Scientist: We start with an antibody Fv against a BON domain-containing protein from Micromonosporaceae.

The target is: MIIDQHVESELHQLLIEDERIAEQGIRVVRTEDGVSLVGEVESADRRDLICQVIAEAFPELPVHCNIGLTRVHEPQDVEEL

The starting design is: VH: QVQLVQSGAEVKKPGESVKVSCKASGYTFTDYAIHWVRQAPGQGLEWMGWINPRNDRIQYNEKFKGRVTITADKSTSTAYMELSSLRSEDTAVYYCARLGMYDAYWGQGTTVTVSS VL: DIQMTQSPSSLSASVGDRVTITCKASQNVLSLLAWYQQKPGKAPKLLISSASRLGSGVPSRFSGSGSGTDFTLTISSLQPEDFATYFCQQHRRSPRTFGQGTKVEIK

Here is the predicted structure of the unmutated complex.
């Protein structure tokens, strides 16, 4: 699937404005087959929520969750999806 | 030529279940979600849920929670929607649809009539 | 649930008329809004995605505008094949919801 600039802009807007998320530090990066979300959040549950909210709006979009965890004592370095 | 072909019309009694099939062709089945939408006679459209055949991720409209089951069979490129504990108000045309980011394709609809 | 309210519920128009249909969301849906056309006995057909993107094969007389909560579908010059019911649909949040529809009839 080819992701254009319009879809990237909508995804970024969703990340910023969705009241469940409201994350300003997550970037949307295009990949060959979809998008990668890059940044840091406070918990694995929050990372999973972000990816779920995007899937809700764009269910067929491949999303690679490269979101790390802050306050490191068990860093998350495994890409999911 | 993307095509979604649904199973035929069904007549059911209250309390029974119905399972509607949706066979996809003309595209890679696992690349797109399949949505289910119904339309009661003379009424608007009501979204029931979707399935992503790539990973079997599913989302349901909570209105139907516990009564609707959506599945997909990758080997036959076919999606299914089963609605249980049927009531007269479930009488509707049931559509499957591929609602992508740029295009939409709809099945022909399956009329389900629930009458005593 | 995000409620989608269309105005008007129906209208009568002549071939060549400019037709405007509005859709109001009860919550911000960003630009995650589509417009569909449905003729009797047929499945809906996509006209506009992402509030303003013209669907594949859709005539340029159709256009969409708006963001947030207020959206408009415009038919610049109504044609005989445009007599149908039109629905807006949001996909920002589950459940995806449709407007109640706007029926466009021959005057």
């Amino acid at each position: 699937m080819i992701i254009d600039q319009h879809v990237e802009s909508e995804l970024h807007q969703l990340l910023i404005e969705d009241e469940r998320i409201a994350e300003q530090g997550i970037r949307v990066v295009r990949t060959e087959d979809g998008v990668s979300l890059v940044g840091e959040v406070e918990s694995a549950d929050r990372r999973d929520l972000i990816c779920q909210v995007i899937a809700e709006a764009f269910p067929e979009l491949p999303v690679h969750c490269n979101i790390g965890l802050t306050r490191v004592h068990e860093p998350q370095d495994v890409e999911e999806l | 030529q993307v095509q979604l072909v649904q199973s035929g019309a069904e007549v059911k009694k209250p309390g029974e279940s119905v399972k509607v099939s949706c066979k996809a062709s003309g595209y890679t089945f696992t690349d797109y979600a399949i949505h289910w939408v119904r339309q009661a006679p003379g009424q608007g459209l009501e979204w029931m849920g979707w399935i992503n055949p790539r990973n079997d991720r599913i989302q349901y409209n909570e209105k139907f929670k516990g009564r609707v089951t959506i599945t997909a069979d990758k080997s036959t490129s076919t999606a299914y929607m089963e609605l249980s504990s049927l009531r007269s108000e479930d009488t509707a045309v049931y559509y499957c649809a591929r609602l992508g980011m740029y295009d939409a394709y709809w099945g022909q609809g399956t009329t389900v009539t629930v009458s005593s | 649930d995000i409620q989608m309210t269309q105005s008007p519920s129906s209208l009568s128009a002549s071939v060549g008329d400019r037709v405007t249909i509005t859709c109001k969301a009860s919550q911000n849906v960003l630009s995650l809004l589509a417009w569909y056309q449905q003729k009797p006995g047929k499945a809906p057909k996509l006209l506009i995605s992402s509030a303003s993107r013209l669907g594949s094969g859709v005539p340029s007389r159709f256009s969409g505008s708006g963001s947030g909560t207020d959206f408009t579908l415009t038919i610049s010059s109504l044609q005989p094949e445009d007599f149908a019911t039109y629905f807006c649909q949001q996909h920002r949040r589950s459940p995806r919801t449709f407007g109640q529809g706007t029926k466009v009839e021959i005057k």

Numbering is sequential along each chain. How does the antibody sit?

Colleague: Every structure and change in binding here is computed, not measured. Heavy CDR-H1 and CDR-H2 meet the target loop at Pro59 and Glu60, while CDR-H3 reaches target Met1, Asp4, Val7 and Phe58. Light CDR-L1 and CDR-L2 follow the target helix from His6 to Glu17, and CDR-L3 meets target Asp18 to Arg20, Glu56 and Ala57.

Scientist: Heavy Pro53 makes no steady target contact. Would you expect Pro53 to Leu to help engagement?

Colleague: No, it should hinder it. No reliable pose emerges. Proline may help shape CDR-H2, but contacts don't explain the loss.

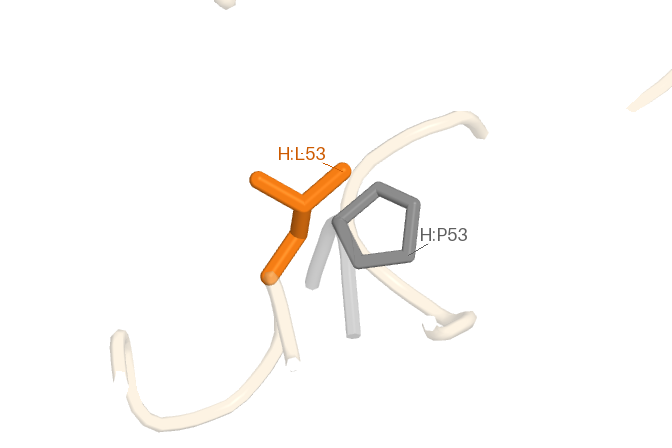
Heavy Pro53 to Leu, with the old side chain gray and the new one orange; target residues, blue in close-ups, are too distant to appear. These views use one predicted model apiece and draw its polar contacts as dashes; a bond that most other predictions lack is treated as absent in the text.

Scientist: Heavy Gly100 grazes target Glu60, and light Arg96 hydrogen-bonds to the target's Ala57 backbone. Heavy Gly100 to Ala with light Arg96 to Glu: keep, cut, or indifferent?

Colleague: Cut; predicted binding worsens, and the pose is uncertain. Glutamate cannot donate that bond and brings negative charge to an acidic surface, though alanine could also be responsible.

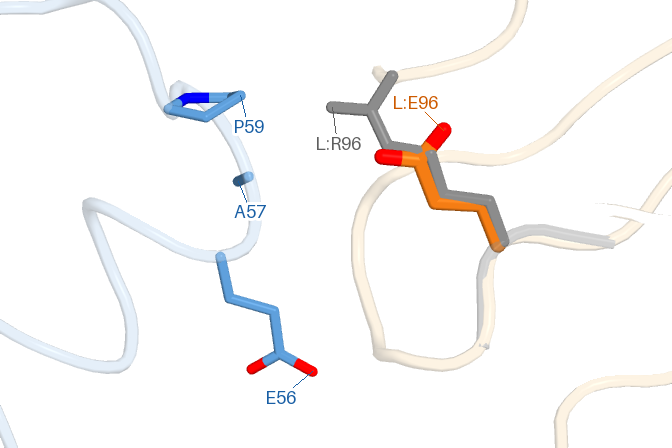
Light Arg96 to Glu, overlaid on the parent's pose, with target Glu56, Ala57 and Pro59.

Scientist: Light His91 also bonds to the target's Ala57 backbone. True or false: His91 to Leu makes a weaker binder.

Colleague: True, it is predicted to be much weaker, with no dependable pose. Leucine may fit poorly where a flat, polar ring met the backbone.

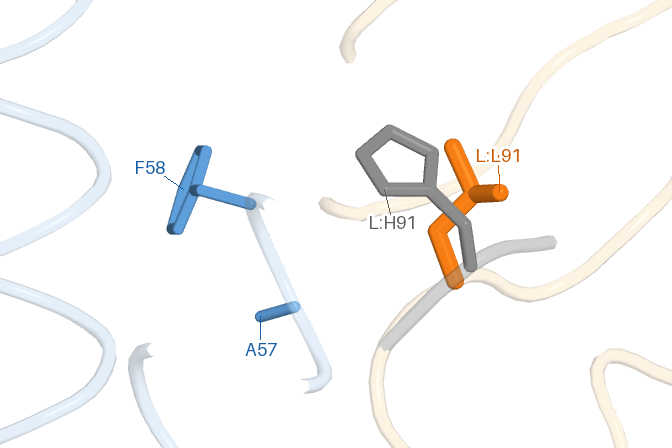
Light His91 to Leu, with target Ala57 and Phe58.

Scientist: Heavy Asn52 bonds to the target's Pro59 backbone, and heavy Leu99 brushes target Glu60. Is Asn52 to Val with Leu99 to Val an improvement or a regression?

Colleague: Neither; it is predicted to perform on par, so the parent stays. Val52 packs against Pro59, and Val99 still only brushes Glu60. Packing may compensate for the lost bond.

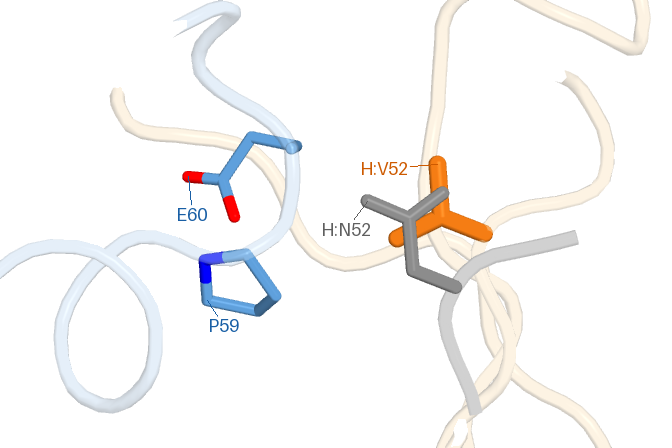
Heavy Asn52 to Val, with target Pro59 and Glu60.

Scientist: Light Leu30 rests on target Gln13, Leu14 and Glu17. Should Leu30 to Ile help?

Colleague: Yes, it should, and this becomes the parent. Isoleucine touches the same residues, so the contacts offer no clear reason. Branching nearer the backbone may suit the helix surface.

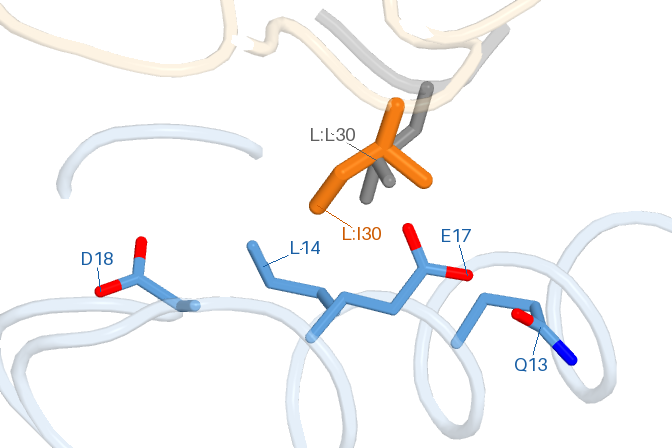
Light Leu30 to Ile, with target Gln13, Leu14, Glu17 and Asp18.

Scientist: Light Ser50 bonds to target Glu10, and heavy Gly100 skims target Glu60. What's your call on heavy Gly100 to Leu with light Ser50 to Gly?

Colleague: Cut; predicted binding worsens greatly, without a credible pose. Leucine might crowd CDR-H3, and glycine has no hydroxyl for Glu10. Either could matter.

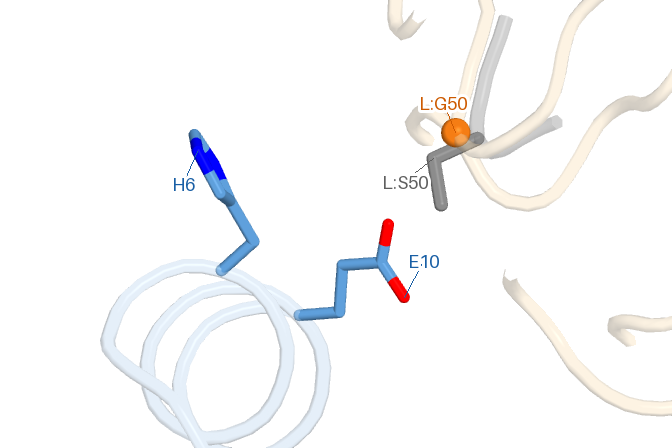
Light Ser50 to Gly, with target His6 and Glu10.

Scientist: Heavy Ala33 touches target Pro59. Light Ser94 lies against target Glu56 and bonds to it through the backbone. True or false: heavy Ala33 to Val with light Ser94 to Val weakens binding.

Colleague: False, the predicted binding strengthens, and both carry forward. Val33 covers Pro59 and Glu60, adding a backbone bond to Glu60, while Val94 keeps serine's contacts. Light Arg93 shifts its salt bridge from target Glu19 to Glu56, and light Arg96 gains a bond to the Glu56 backbone. Heavy Met101 and light His91 lose their bonds to the target, so histidine's earlier importance may involve shape. Fuller packing plausibly helps, but neither valine can be credited alone.

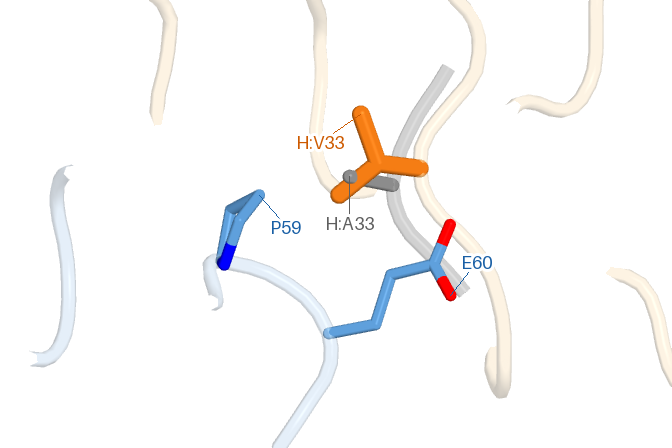
Heavy Ala33 to Val, with target Pro59 and Glu60.

Scientist: Light Ser31 barely reaches target Glu10 and Gln13, and light Val94 sits on target Glu56. Is Ser31 to His with Val94 to Leu an improvement or a regression?

Colleague: A predicted regression. His31 bonds to Glu10 and packs against Gln13, and Leu94 retains the Glu56 contacts. However, light Ile30 leaves Gln13, and heavy Val33 loses its Glu60 bond. The larger side chains may displace their neighbors.

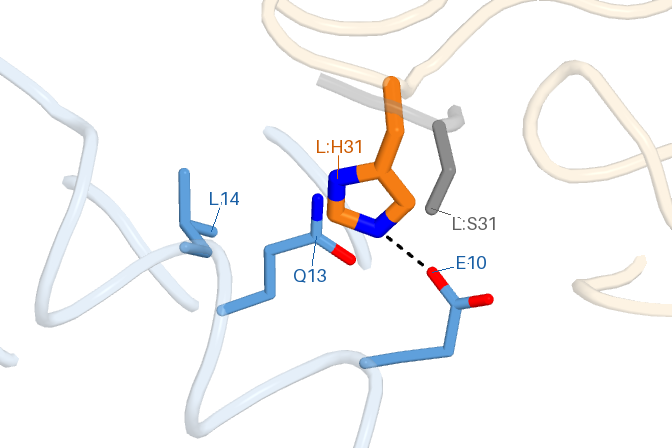
Light Ser31 to His, with target Glu10, Gln13 and Leu14.

Scientist: Heavy Met101 packs against target Met1, Val7 and Phe58, and light Ile30 against target Gln13, Leu14 and Glu17. Would heavy Met101 to Val with light Ile30 to Leu help?

Colleague: No, it should hinder engagement. Val101 no longer reaches Val7, and Leu30 loses Gln13. Valine may be too short, but the pair also undoes an earlier gain.

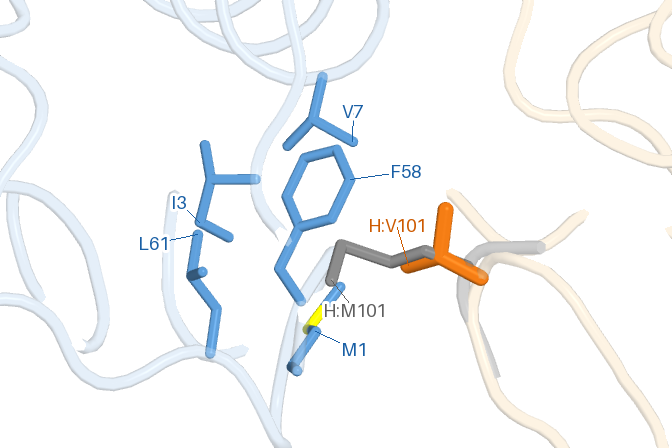
Heavy Met101 to Val, with target Met1, Val7 and Phe58.

Scientist: Light Leu32 contacts target Glu10 and Phe58, while heavy Gly100 just reaches target Glu60. Keep, cut, or indifferent on heavy Gly100 to Arg with light Leu32 to Thr?

Colleague: Cut; predicted binding falls sharply, and no pose is convincing. Threonine offers Phe58 less hydrophobic surface. Every Gly100 replacement so far has fared badly, suggesting little room there, though each came with another mutation.

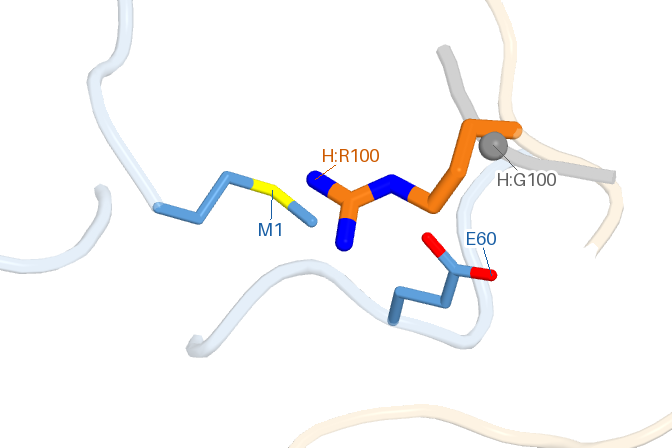
Heavy Gly100 to Arg, overlaid on the parent's pose, with target Met1 and Glu60.

Scientist: Heavy Tyr32 now leans on target Met1 and Glu60. True or false: Tyr32 to Leu weakens binding.

Colleague: False; predicted binding barely shifts, and the parent stays. Leucine keeps Glu60 but loses Met1, while heavy Arg98 gains a salt bridge to Glu60. The ring seems dispensable.

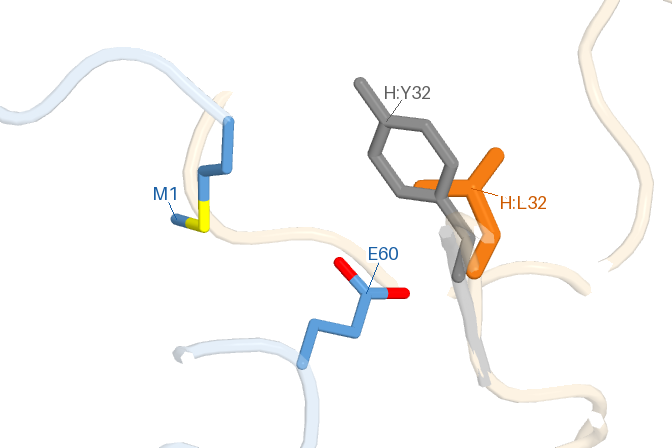
Heavy Tyr32 to Leu, with target Met1 and Glu60.

Scientist: Light Ser50 hydrogen-bonds to target Glu10. Is Ser50 to Lys an improvement or a regression?

Colleague: A regression, as modelled. Lysine packs against Glu10 and forms a salt bridge, but heavy Tyr102 stops packing on target Asp4. A compact hydroxyl may fit better than a long charged chain that is costly to immobilize.

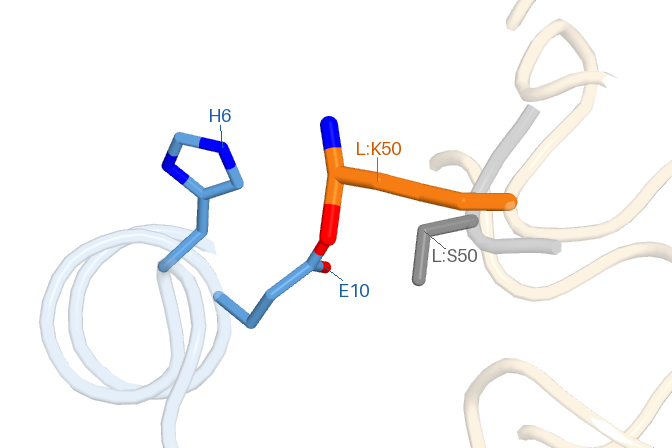
Light Ser50 to Lys, with target His6 and Glu10.

Scientist: Heavy Pro53 still has no steady contact, and heavy Met101 lies on target Met1, Val7 and Phe58. Would you expect Pro53 to Leu with Met101 to Tyr to help?

Colleague: Yes, it should, and the pair becomes the parent. Tyr101 keeps methionine's partners and adds packing and hydrogen bonds with target His6 and Glu10. Leu53 makes no steady contact, but neighboring heavy Arg54 now bonds to the target's Pro59 backbone and packs against Glu60. Tyrosine seems the likelier contributor, since Leu53 alone hurt an earlier parent, but their effects here aren't separated.

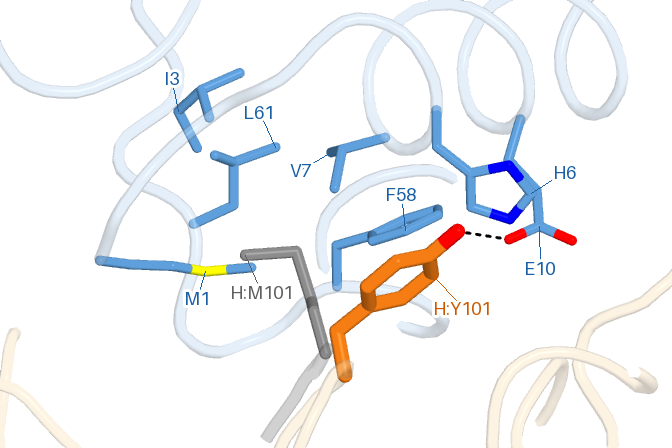
Heavy Met101 to Tyr, with target Met1, His6, Val7, Glu10 and Phe58.

Scientist: Heavy Tyr101 has those contacts, and light Val94 still meets target Glu56. Your call on heavy Tyr101 to Leu with light Val94 to His?

Colleague: Cut; predicted binding is far worse. Leu101 keeps target Met1, Val7 and Phe58 and adds Leu61, but loses His6 and Glu10. His94 holds Glu56, while light Arg93 and Arg96 lose contacts with it. Both the missing tyrosine and the bulkier histidine may contribute.

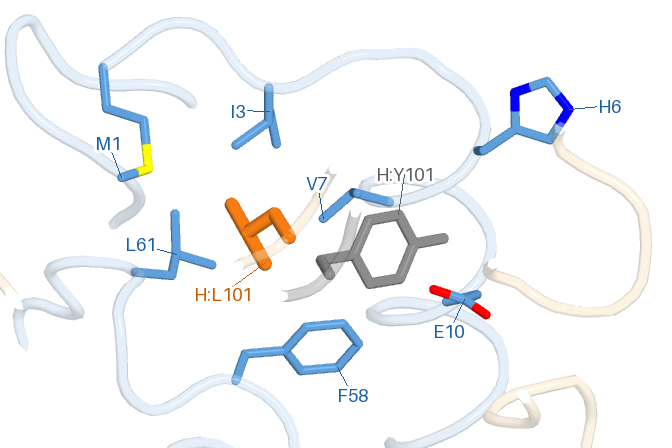
Heavy Tyr101 to Leu, with target His6, Val7, Glu10, Phe58 and Leu61.

Scientist: Light Arg92 forms salt bridges with target Asp18 and Glu19, close to the like-charged target Arg20. True or false: Arg92 to Tyr weakens binding.

Colleague: False; predicted binding hardly moves, so the parent stands. Tyrosine packs against target Leu14 and bonds to Asp18, while light Ile30 leaves Leu14 and light Arg53 loses target Asp4 and His6. New packing and less repulsion may offset the lost salt bridges.

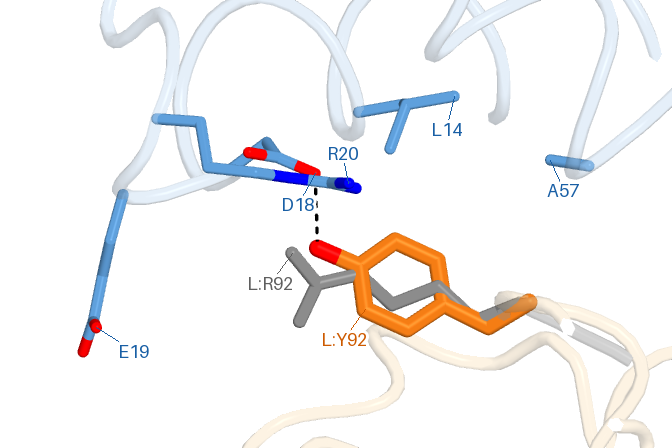
Light Arg92 to Tyr, with target Leu14, Asp18, Glu19 and Arg20.

Scientist: Which design is best overall?

Colleague: The one from step thirteen, carrying heavy Ala33 to Val, Pro53 to Leu and Met101 to Tyr, plus light Leu30 to Ile and Ser94 to Val. It is predicted to bind far better than the start, with a confidently modelled interface.

Its sequence is: VH: QVQLVQSGAEVKKPGESVKVSCKASGYTFTDYVIHWVRQAPGQGLEWMGWINLRNDRIQYNEKFKGRVTITADKSTSTAYMELSSLRSEDTAVYYCARLGYYDAYWGQGTTVTVSS VL: DIQMTQSPSSLSASVGDRVTITCKASQNVISLLAWYQQKPGKAPKLLISSASRLGSGVPSRFSGSGSGTDFTLTISSLQPEDFATYFCQQHRRVPRTFGQGTKVEIK

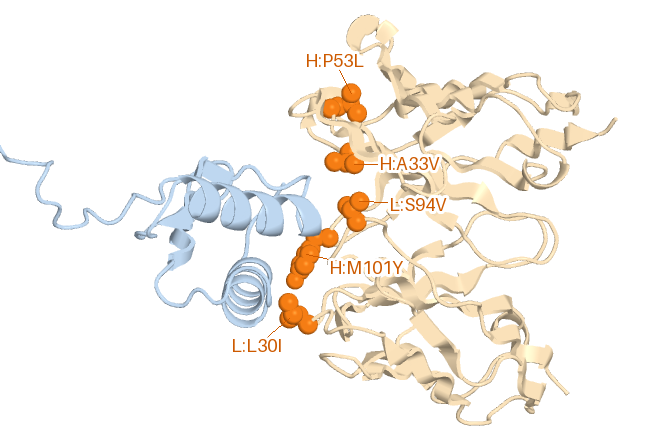
The final complex, with the target pale blue, the binder pale orange and side chains that differ from the start as orange spheres.

Scientist: So what does this target want?

Colleague: The predictions favor tyrosine at heavy 101, its ring against target Met1, Val7 and Phe58 and its polar reach extending to His6 and Glu10. They favor compact, branched hydrophobic side chains nearby: isoleucine at light 30 on the helix and, as a pair, valines at heavy 33 and light 94, on target Pro59, Glu60 and Glu56.

They also favor retaining light His91, a small hydroxyl at light 50 for target Glu10, and probably heavy Gly100, light Leu32 by target Phe58, and light Arg96 by the target's Glu56 and Ala57 backbone. Heavy 32 and light 92 look more tolerant.

On paired evidence, avoid enlarging heavy 100 or light 94 further, putting valine or leucine at heavy 101, or placing an acid at light 96. Although the target is acidic, an added salt bridge does not guarantee better predicted binding; fit appears to matter more.